# Designing a minibinder against FliS

The target is the flagellar secretion chaperone FliS from a Gemmatimonadota bacterium.

Target sequence: MSYDRNLSTYRETSVMGSSREQLVPLLYEHLLVNLKRAAAQIRQGDLEGKAQSFSNASAIVYELLAALDFDRGGELASRLASLYAFWTQEISDISRTLDLDRLDQLIELVQPLHESWVEAARAAGQERAAGGAA

Starting binder sequence: MKEEVKAISKEIKKLVKTWDSESNELFDELYEAIEAGMDEEEIYEKLEEYAKKKGLDVELVKQFFNAGMRLINEESPVVRRVLRSR

Modelled complex:
């Protein structure tokens, strides 16, 4: 039934060497790539490209928001949701105003969380290697 | 918002400091158990036990697990595009 299809899909996505703990930092990485790309496109006057980059960024934030569990998540889930809602609003406003200073500030807000998630994924990967060697 | 980001980052770093091979084994077991049809409530109960045993924030542990699970189990074109571009 659907279990075999789900396992096949999971193996396809993990063929790139990713474990599940690496998905969030990868989403944050692509969010940052698209925000930085939009900044460069604004400077170049490439407004169609900028619109696509912000659309990609907004879709990524939506995926992060959809991953939150409000039924069991409590205060932390609410804090992350508020932050993600703010990012979505900022992307929309910046896309309309082309305000590069606000975009730089948004990138600076996203960067520390990306770094924290990268550290979490790196720690999990190192423990897998160490556990396998033992 | 910078202060809020810093507070959340510190909570994630606490999770990093306590992460070990038992953490990986448990998470892998629970992901496999969901794919095999274990009830989500049983999964979350086991995550609570783990968090209490390790002295971790229970809600952070649940969000770390749940974020990975929801992203993988949903047929999301955004997630697929991100995975293929890496």
């Amino acid at each position: 039934m659907s279990y075999d299809r789900n396992l096949s899909t999971y193996r396809e996505t993990s063929v790139m060497g990713s474990s599940r703990e690496q998905l969030v930092p990868l989403l944050y990485e692509h969010l940052l790539v698209n925000l930085k790309r939009a900044a460069a496109q604004i400077r170049q006057g490439d407004l169609e490209g900028k619109a696509q980059s912000f659309s990609n960024a907004s879709a990524i934030v939506y995926e992060l928001l959809a991953a939150l569990d409000f039924d069991r998540g409590g205060e932390l889930a609410s804090r992350l949701a508020s932050l993600y809602a703010f990012w979505t609003q900022e992307i929309s406003d910046i896309s309309r105003t082309l305000d590069l200073d606000r975009l730089d500030q948004l990138i600076e807000l996203v960067q520390p969380l990306h770094e924290s998630w990268v550290e979490a994924a790196r720690a999990a990967g190192q423990e897998r290697a160490a556990g396998g060697a033992a | 918002m910078k202060e809020e980001v810093k507070a959340i980052s510190k909570e994630i770093k606490k999770l990093v400091k306590t992460w070990d091979s038992e953490s990986n084994e448990l998470f892998d077991e629970l992901y496999e158990a969901i794919e095999a049809g274990m009830d989500e409530e049983e999964i979350y109960e086991k995550l609570e036990e783990y968090a209490k045993k390790k002295g971790l924030d229970v809600e952070l542990v649940k969000q770390f697990f749940n974020a990975g699970m929801r992203l993988i189990n949903e047929e999301s074109p955004v997630v697929r595009r991100v995975l293929r571009s890496r």

All structures here are computed, so every effect on binding is a prediction, not a measurement.

## Trial 1: W19→Y

Binder W19, in the loop after helix 1, rests against target A123, A124 and E127. Does W19→Y damage the interface?

No, it is predicted to benefit binding, and the variant becomes the parent sequence, on which further substitutions are made. Y19 keeps both alanine contacts but leaves target E127, while binder E59 loses target G73. A smaller aromatic ring may fit this alanine patch more easily.

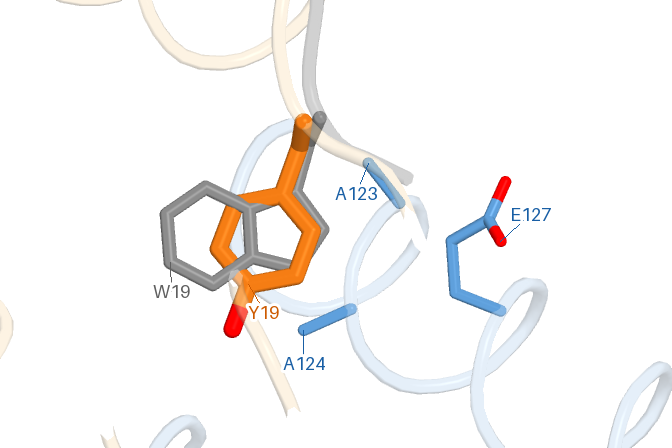
W19→Y, with the old side chain gray, the new one orange, and target A123, A124 and E127 blue. The close-ups each come from a single predicted structure, whose polar contacts are dashed; some don't hold up in repeat predictions, and the text doesn't count them.

## Trial 2: V5→I, A7→E, G68→A

In binder helix 1, V5 nestles among target L83, L109, P112 and L113, and A7 grazes target R79. G68, in helix 4, brushes target R20 and L23. After V5→I, A7→E and G68→A, does binding go down?

Yes, predicted binding falls sharply, and the parent sequence stays. The variant has no reliable bound structure. All three side chains grow, so crowding is plausible, but no single substitution can be blamed.

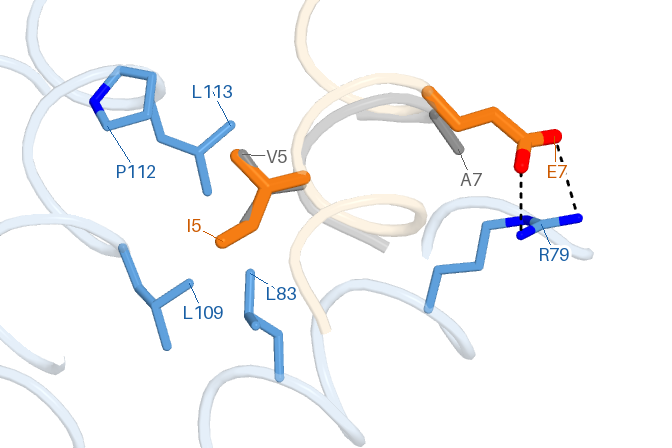
V5→I and A7→E beside target R79, L83, L109, P112 and L113.

## Trial 3: E11→F, G68→Q, R80→F

Binder E11 (helix 1) lies against target L76, G68 skims target R20 and L23, and R80 (helix 5) just reaches target Y10. Would you estimate that E11→F, G68→Q and R80→F improve, impair or maintain binding?

They are predicted to impair it severely and are dropped. No dependable pose emerges. Glutamine may need room that glycine does not, though exchanging two charged residues for aromatic rings could also matter.

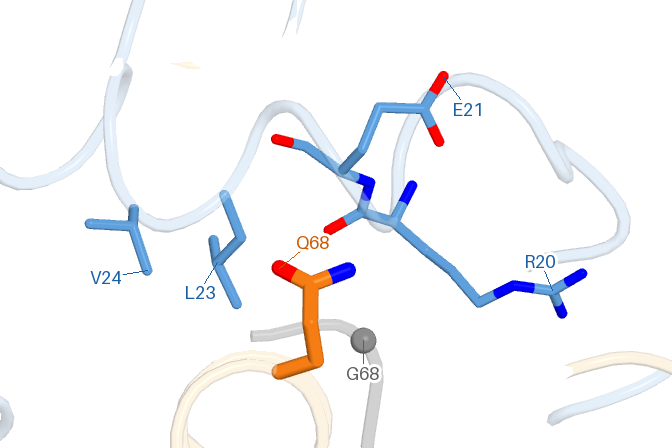
G68→Q overlaid on the parent's pose, near target R20, E21, L23 and V24.

## Trial 4: S9→K, L15→M, V82→F

In binder helix 1, S9 hydrogen-bonds to target S116 and L15 grazes target A120. V82, in helix 5, sits against target L26, L27 and H30. Would a variant with S9→K, L15→M and V82→F be preferred over the parent sequence?

No, the parent is expected to bind far better and is retained. The variant cannot be placed with confidence. Phenylalanine may overfill the valine's site, or lysine may disrupt a short polar contact.

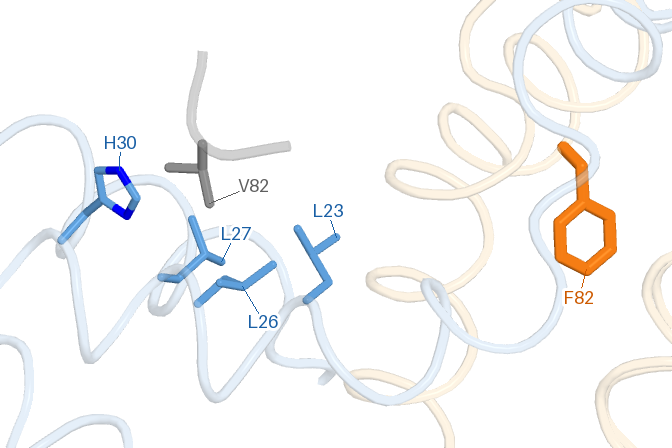
V82→F overlaid on the parent's pose, near target L23, L26, L27 and H30.

## Trial 5: I12→V, E35→L

Binder I12, in helix 1, leans on target S116 and W117, while E35, in helix 2, has no lasting target contact. Are I12→V and E35→L bad news for binding?

Yes, the prediction is very bad news, and neither is kept. The bound arrangement becomes uncertain. Valine, one carbon smaller, may cover the target tryptophan less well, although losing the charge at binder position 35 could contribute.

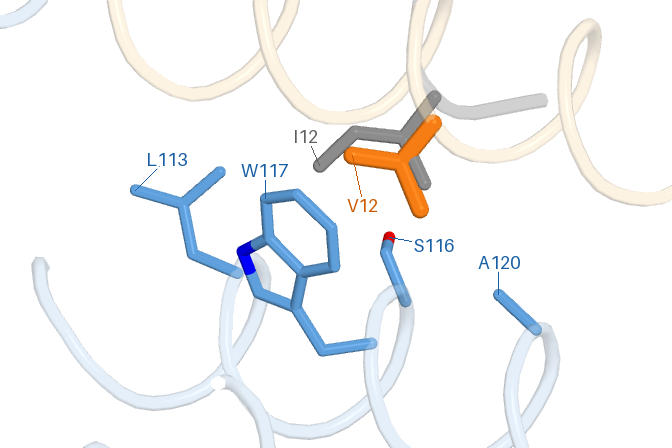
I12→V beside target L113, S116, W117 and A120.

## Trial 6: V16→A, E59→N

Binder V16, in helix 1, touches target E119 and A120. E59, in helix 4, contacts target L68 and A77 and hydrogen-bonds to the backbone of target D69. Do V16→A and E59→N harm the interface?

No, modelled binding benefits, and both enter the parent sequence. A16 keeps the same partners, N59 hydrogen-bonds to target S78, and binder K13 gains contact with target S116 and E119. Alanine may let helix 1 settle closer, but the two effects cannot be separated here.

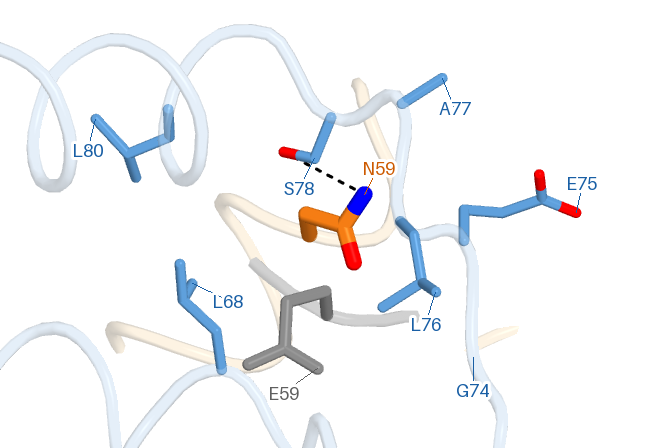
E59→N with target L68, A77, S78 and their neighbors.

## Trial 7: V5→M, L60→F

Binder V5 sits among target L83, L109, P112 and L113, and L60, in helix 4, meets target L80 and W117. Does binding drop after V5→M and L60→F?

Yes, computed binding drops steeply, so the parent sequence stands. M5 reaches target W87 but leaves P112, and F60 trades target L80 for L76. Despite gains elsewhere, binder M1, I8 and K13 each lose a contact, suggesting that the added bulk displaces helix 1.

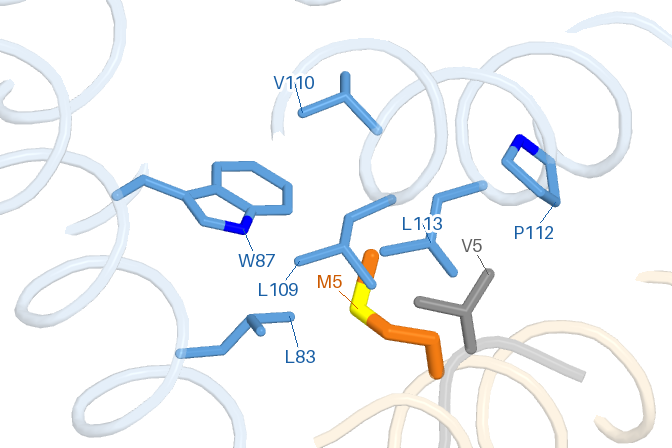
V5→M among target L83, W87, L109, P112 and L113.

## Trial 8: D28→N, F64→Y, E74→L

Binder D28, in helix 2, forms salt bridges with target R20 and R128. In helix 4, F64 lies against target E21, W117, A120, A121 and A124, while binder E74 has no consistent partner. Would you expect D28→N, F64→Y and E74→L to strengthen, weaken or preserve binding?

They are predicted to weaken it greatly and are discarded. No convincing complex results. Possible causes are the loss of charge pairing with the arginines and the burial of a hydroxyl in a mostly nonpolar site.

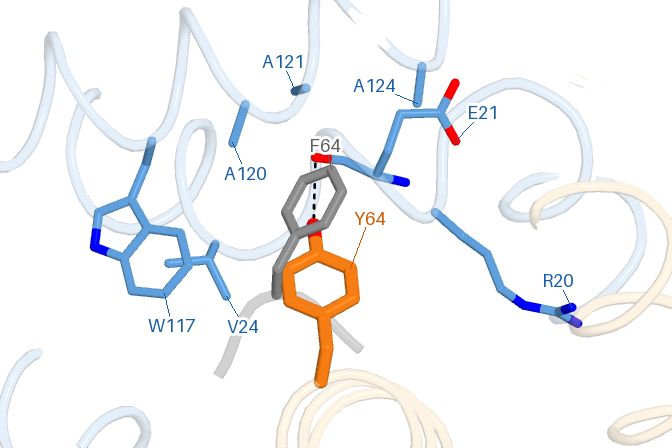
F64→Y among target E21, W117, A120, A121 and A124.

## Trial 9: A16→L

Binder A16 rests on target E119 and A120. Would the A16→L variant be preferred for engaging the target?

No, the parent sequence is predicted to bind far better, and alanine stays. This substitution alone leaves the binder without a trustworthy pose. The helices probably approach too closely here to admit leucine, although alanine and valine both fit.

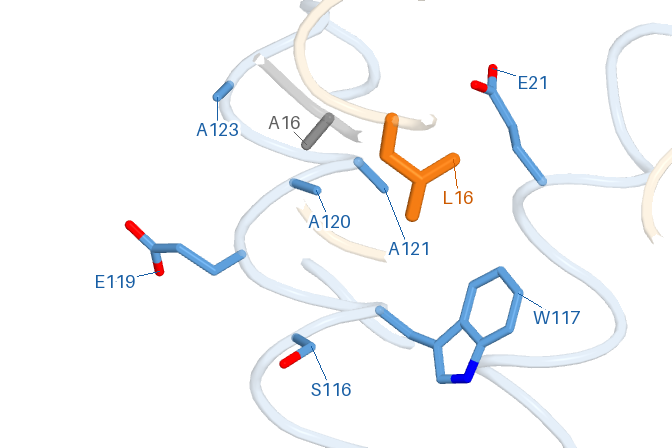
A16→L facing target E119, A120 and nearby residues.

## Trial 10: E40→K, K62→H, V78→I

Binder E40 (helix 3) lies near the like charge of target D69, and K62 (helix 4) brushes target A67. V78 (helix 5) contacts target A59, I60 and E63. Do E40→K, K62→H and V78→I spell bad news for binding?

No, the prediction is good news, and all three join the parent sequence. K40 has no regular target contact, H62 meets target R72, and I78 keeps valine's partners. Binder R70 gains a salt bridge to target D69, and binder L71 reaches target E63. Relieving repulsion near D69 may help, though no substitution is isolated.

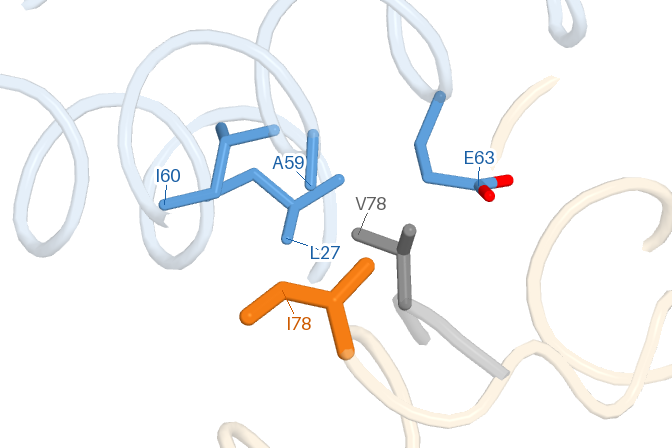
V78→I beside target L27, A59, I60 and E63.

## Trial 11: A16→L

In the updated parent sequence, binder A16 still touches target E119 and A120. Does A16→L damage the interface in this setting?

Yes, predicted binding again suffers badly, and leucine is rejected. As before, no reliable complex appears. The apparent size limit seems local, unaffected by the substitutions in other helices.

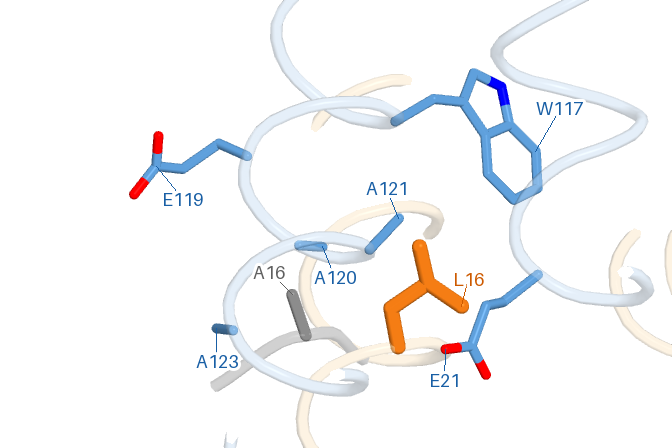
A16→L near target W117, E119, A120 and A123.

## Trial 12: L15→S

Binder L15, in helix 1, makes only glancing contact with target A120. Does binding decline after L15→S?

Yes, it is predicted to decline sharply, so L15 remains. The variant's placement is uncertain, and so faint a contact does not explain the loss. Leucine may support the binder's own fold in a way that small, polar serine cannot.

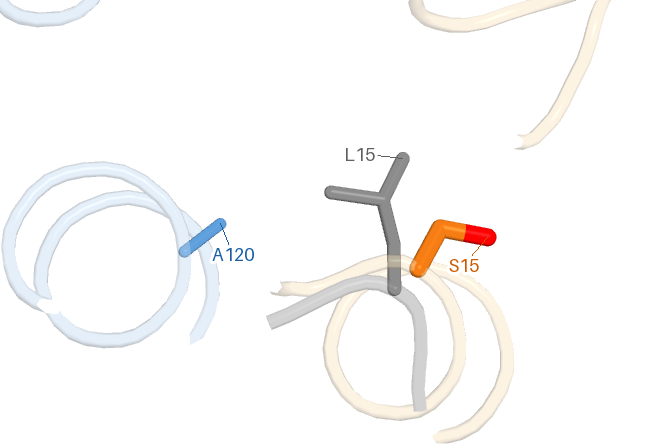
L15→S next to target A120.

## Trial 13: N66→S

Binder N66, in helix 4, hydrogen-bonds to target D69. What is your estimate: does N66→S improve, impair or maintain binding?

It is expected to improve binding and is carried forward. S66 only grazes target D69 in this model, and binder F64 loses target E21. These contact changes do not account for the gain.

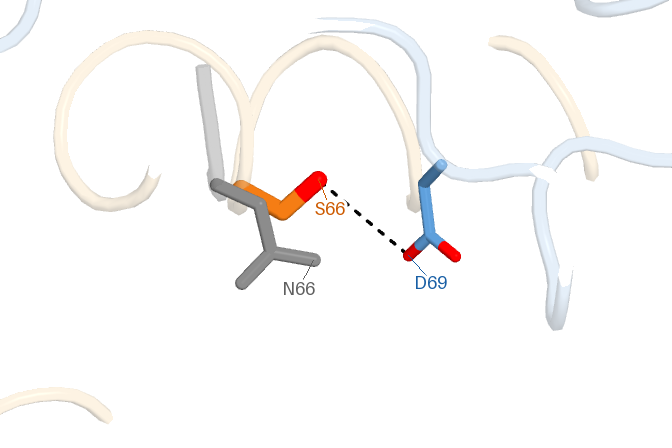
N66→S next to target D69.

## Trial 14: A7→E, I78→V, R86→Q

Binder A7 just reaches target R79, and I78 sits against target A59, I60 and E63. The binder's terminal R86 touches target L26 and hydrogen-bonds to target S19. Would A7→E, I78→V and R86→Q be favored over the parent sequence?

Yes, this variant is predicted to bind better and becomes the parent. E7 forms a salt bridge with target R79, and V78 keeps the same neighbors. Q86 still touches target L26 but now hydrogen-bonds to H30. The new polar pairings plausibly help, and A7→E now looks an unlikely sole cause of the loss in trial 2.

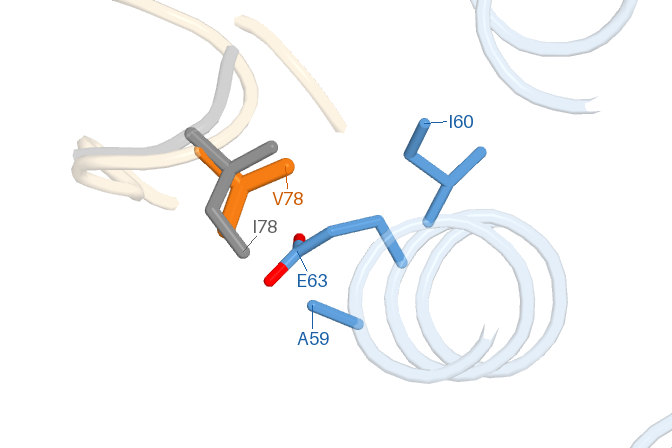
I78→V beside target A59, I60 and E63.

## Trial 15: N59→E

Binder N59 now lies against the target loop at G73 and G74. Is N59→E bad news for binding?

No, it is neither good nor bad: predicted binding is about level, and the parent sequence keeps N59. E59 retains both glycine contacts and hydrogen-bonds to the backbone of target E75 and L76. The cost of stripping water from a charged group may offset those bonds. The tie hints that V16→A mattered more in trial 6, although the surrounding sequence differs.

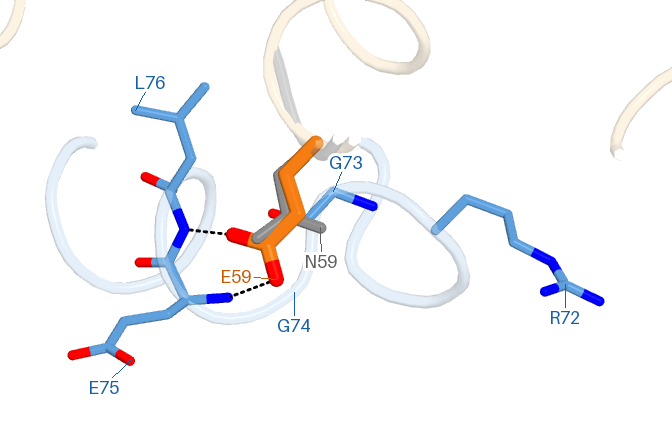
N59→E alongside target G73, G74, E75 and L76.

## Trial 16: K6→E, Q63→M, M69→V

Binder K6, in helix 1, has no persistent target contact. In helix 4, Q63 touches target L68 and L76 and hydrogen-bonds to the backbone of target D69, while M69 skims target R20. Do K6→E, Q63→M and M69→V hurt the interface?

Yes, modelled binding suffers, and none is adopted. M63 contacts target L68, G73, L76, A77 and L80 but loses the hydrogen bond, and neither E6 nor V69 steadily engages the target. Binder E4, I8 and N59 also each lose a contact. Broader packing may not repay the missing bond, though the other substitutions could share responsibility.

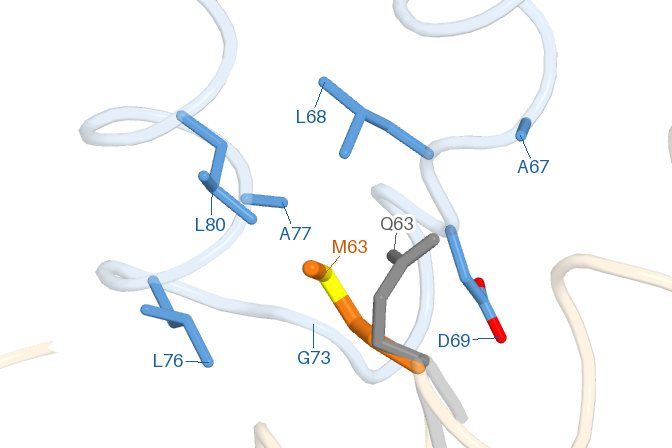
Q63→M among target L68, D69, G73, L76, A77 and L80.

## The resulting design

The best design is the parent sequence from trial 14, predicted to bind far better than the start. It carries A7→E, V16→A, W19→Y, E40→K, E59→N, K62→H, N66→S and R86→Q.

Final sequence: MKEEVKEISKEIKKLAKTYDSESNELFDELYEAIEAGMDKEEIYEKLEEYAKKKGLDVNLVHQFFSAGMRLINEESPVVRRVLRSQ

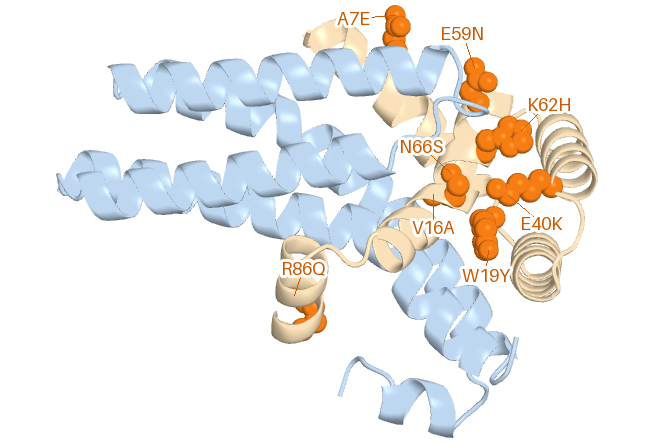
The final complex, with the target pale blue, the binder pale orange, and side chains that differ from the start as orange spheres.

## What FliS wants from a binder

The predictions favor closely fitted nonpolar side chains along binder helix 1: V5 against target L83, P112 and L113, I8 against target L76 and L80, and I12 against target W117. Binder position 16 suits a small residue, and position 19 favors tyrosine over tryptophan. Binder L60, F64, L71 and V82 extend the nonpolar surface, while position 78 accommodates valine or isoleucine.

Around this surface, the favored design pairs binder E4 and E7 with target R79, binder K13 with target E119, and binder D28 with target R128. Binder Q63 and S66 hydrogen-bond to target D69 in the final model, with no acid left at binder position 40, and binder Q86 bonds to target H30. Binder position 59 accepts asparagine or glutamate.

The clearest things to avoid, according to the predictions, are leucine at binder position 16 and serine at 15. Extra bulk at 5, 60, 68 or 82, a shorter side chain at 12, and loss of the polar pairings at 28 or 63 also look unfavorable, though each is tested only alongside other substitutions.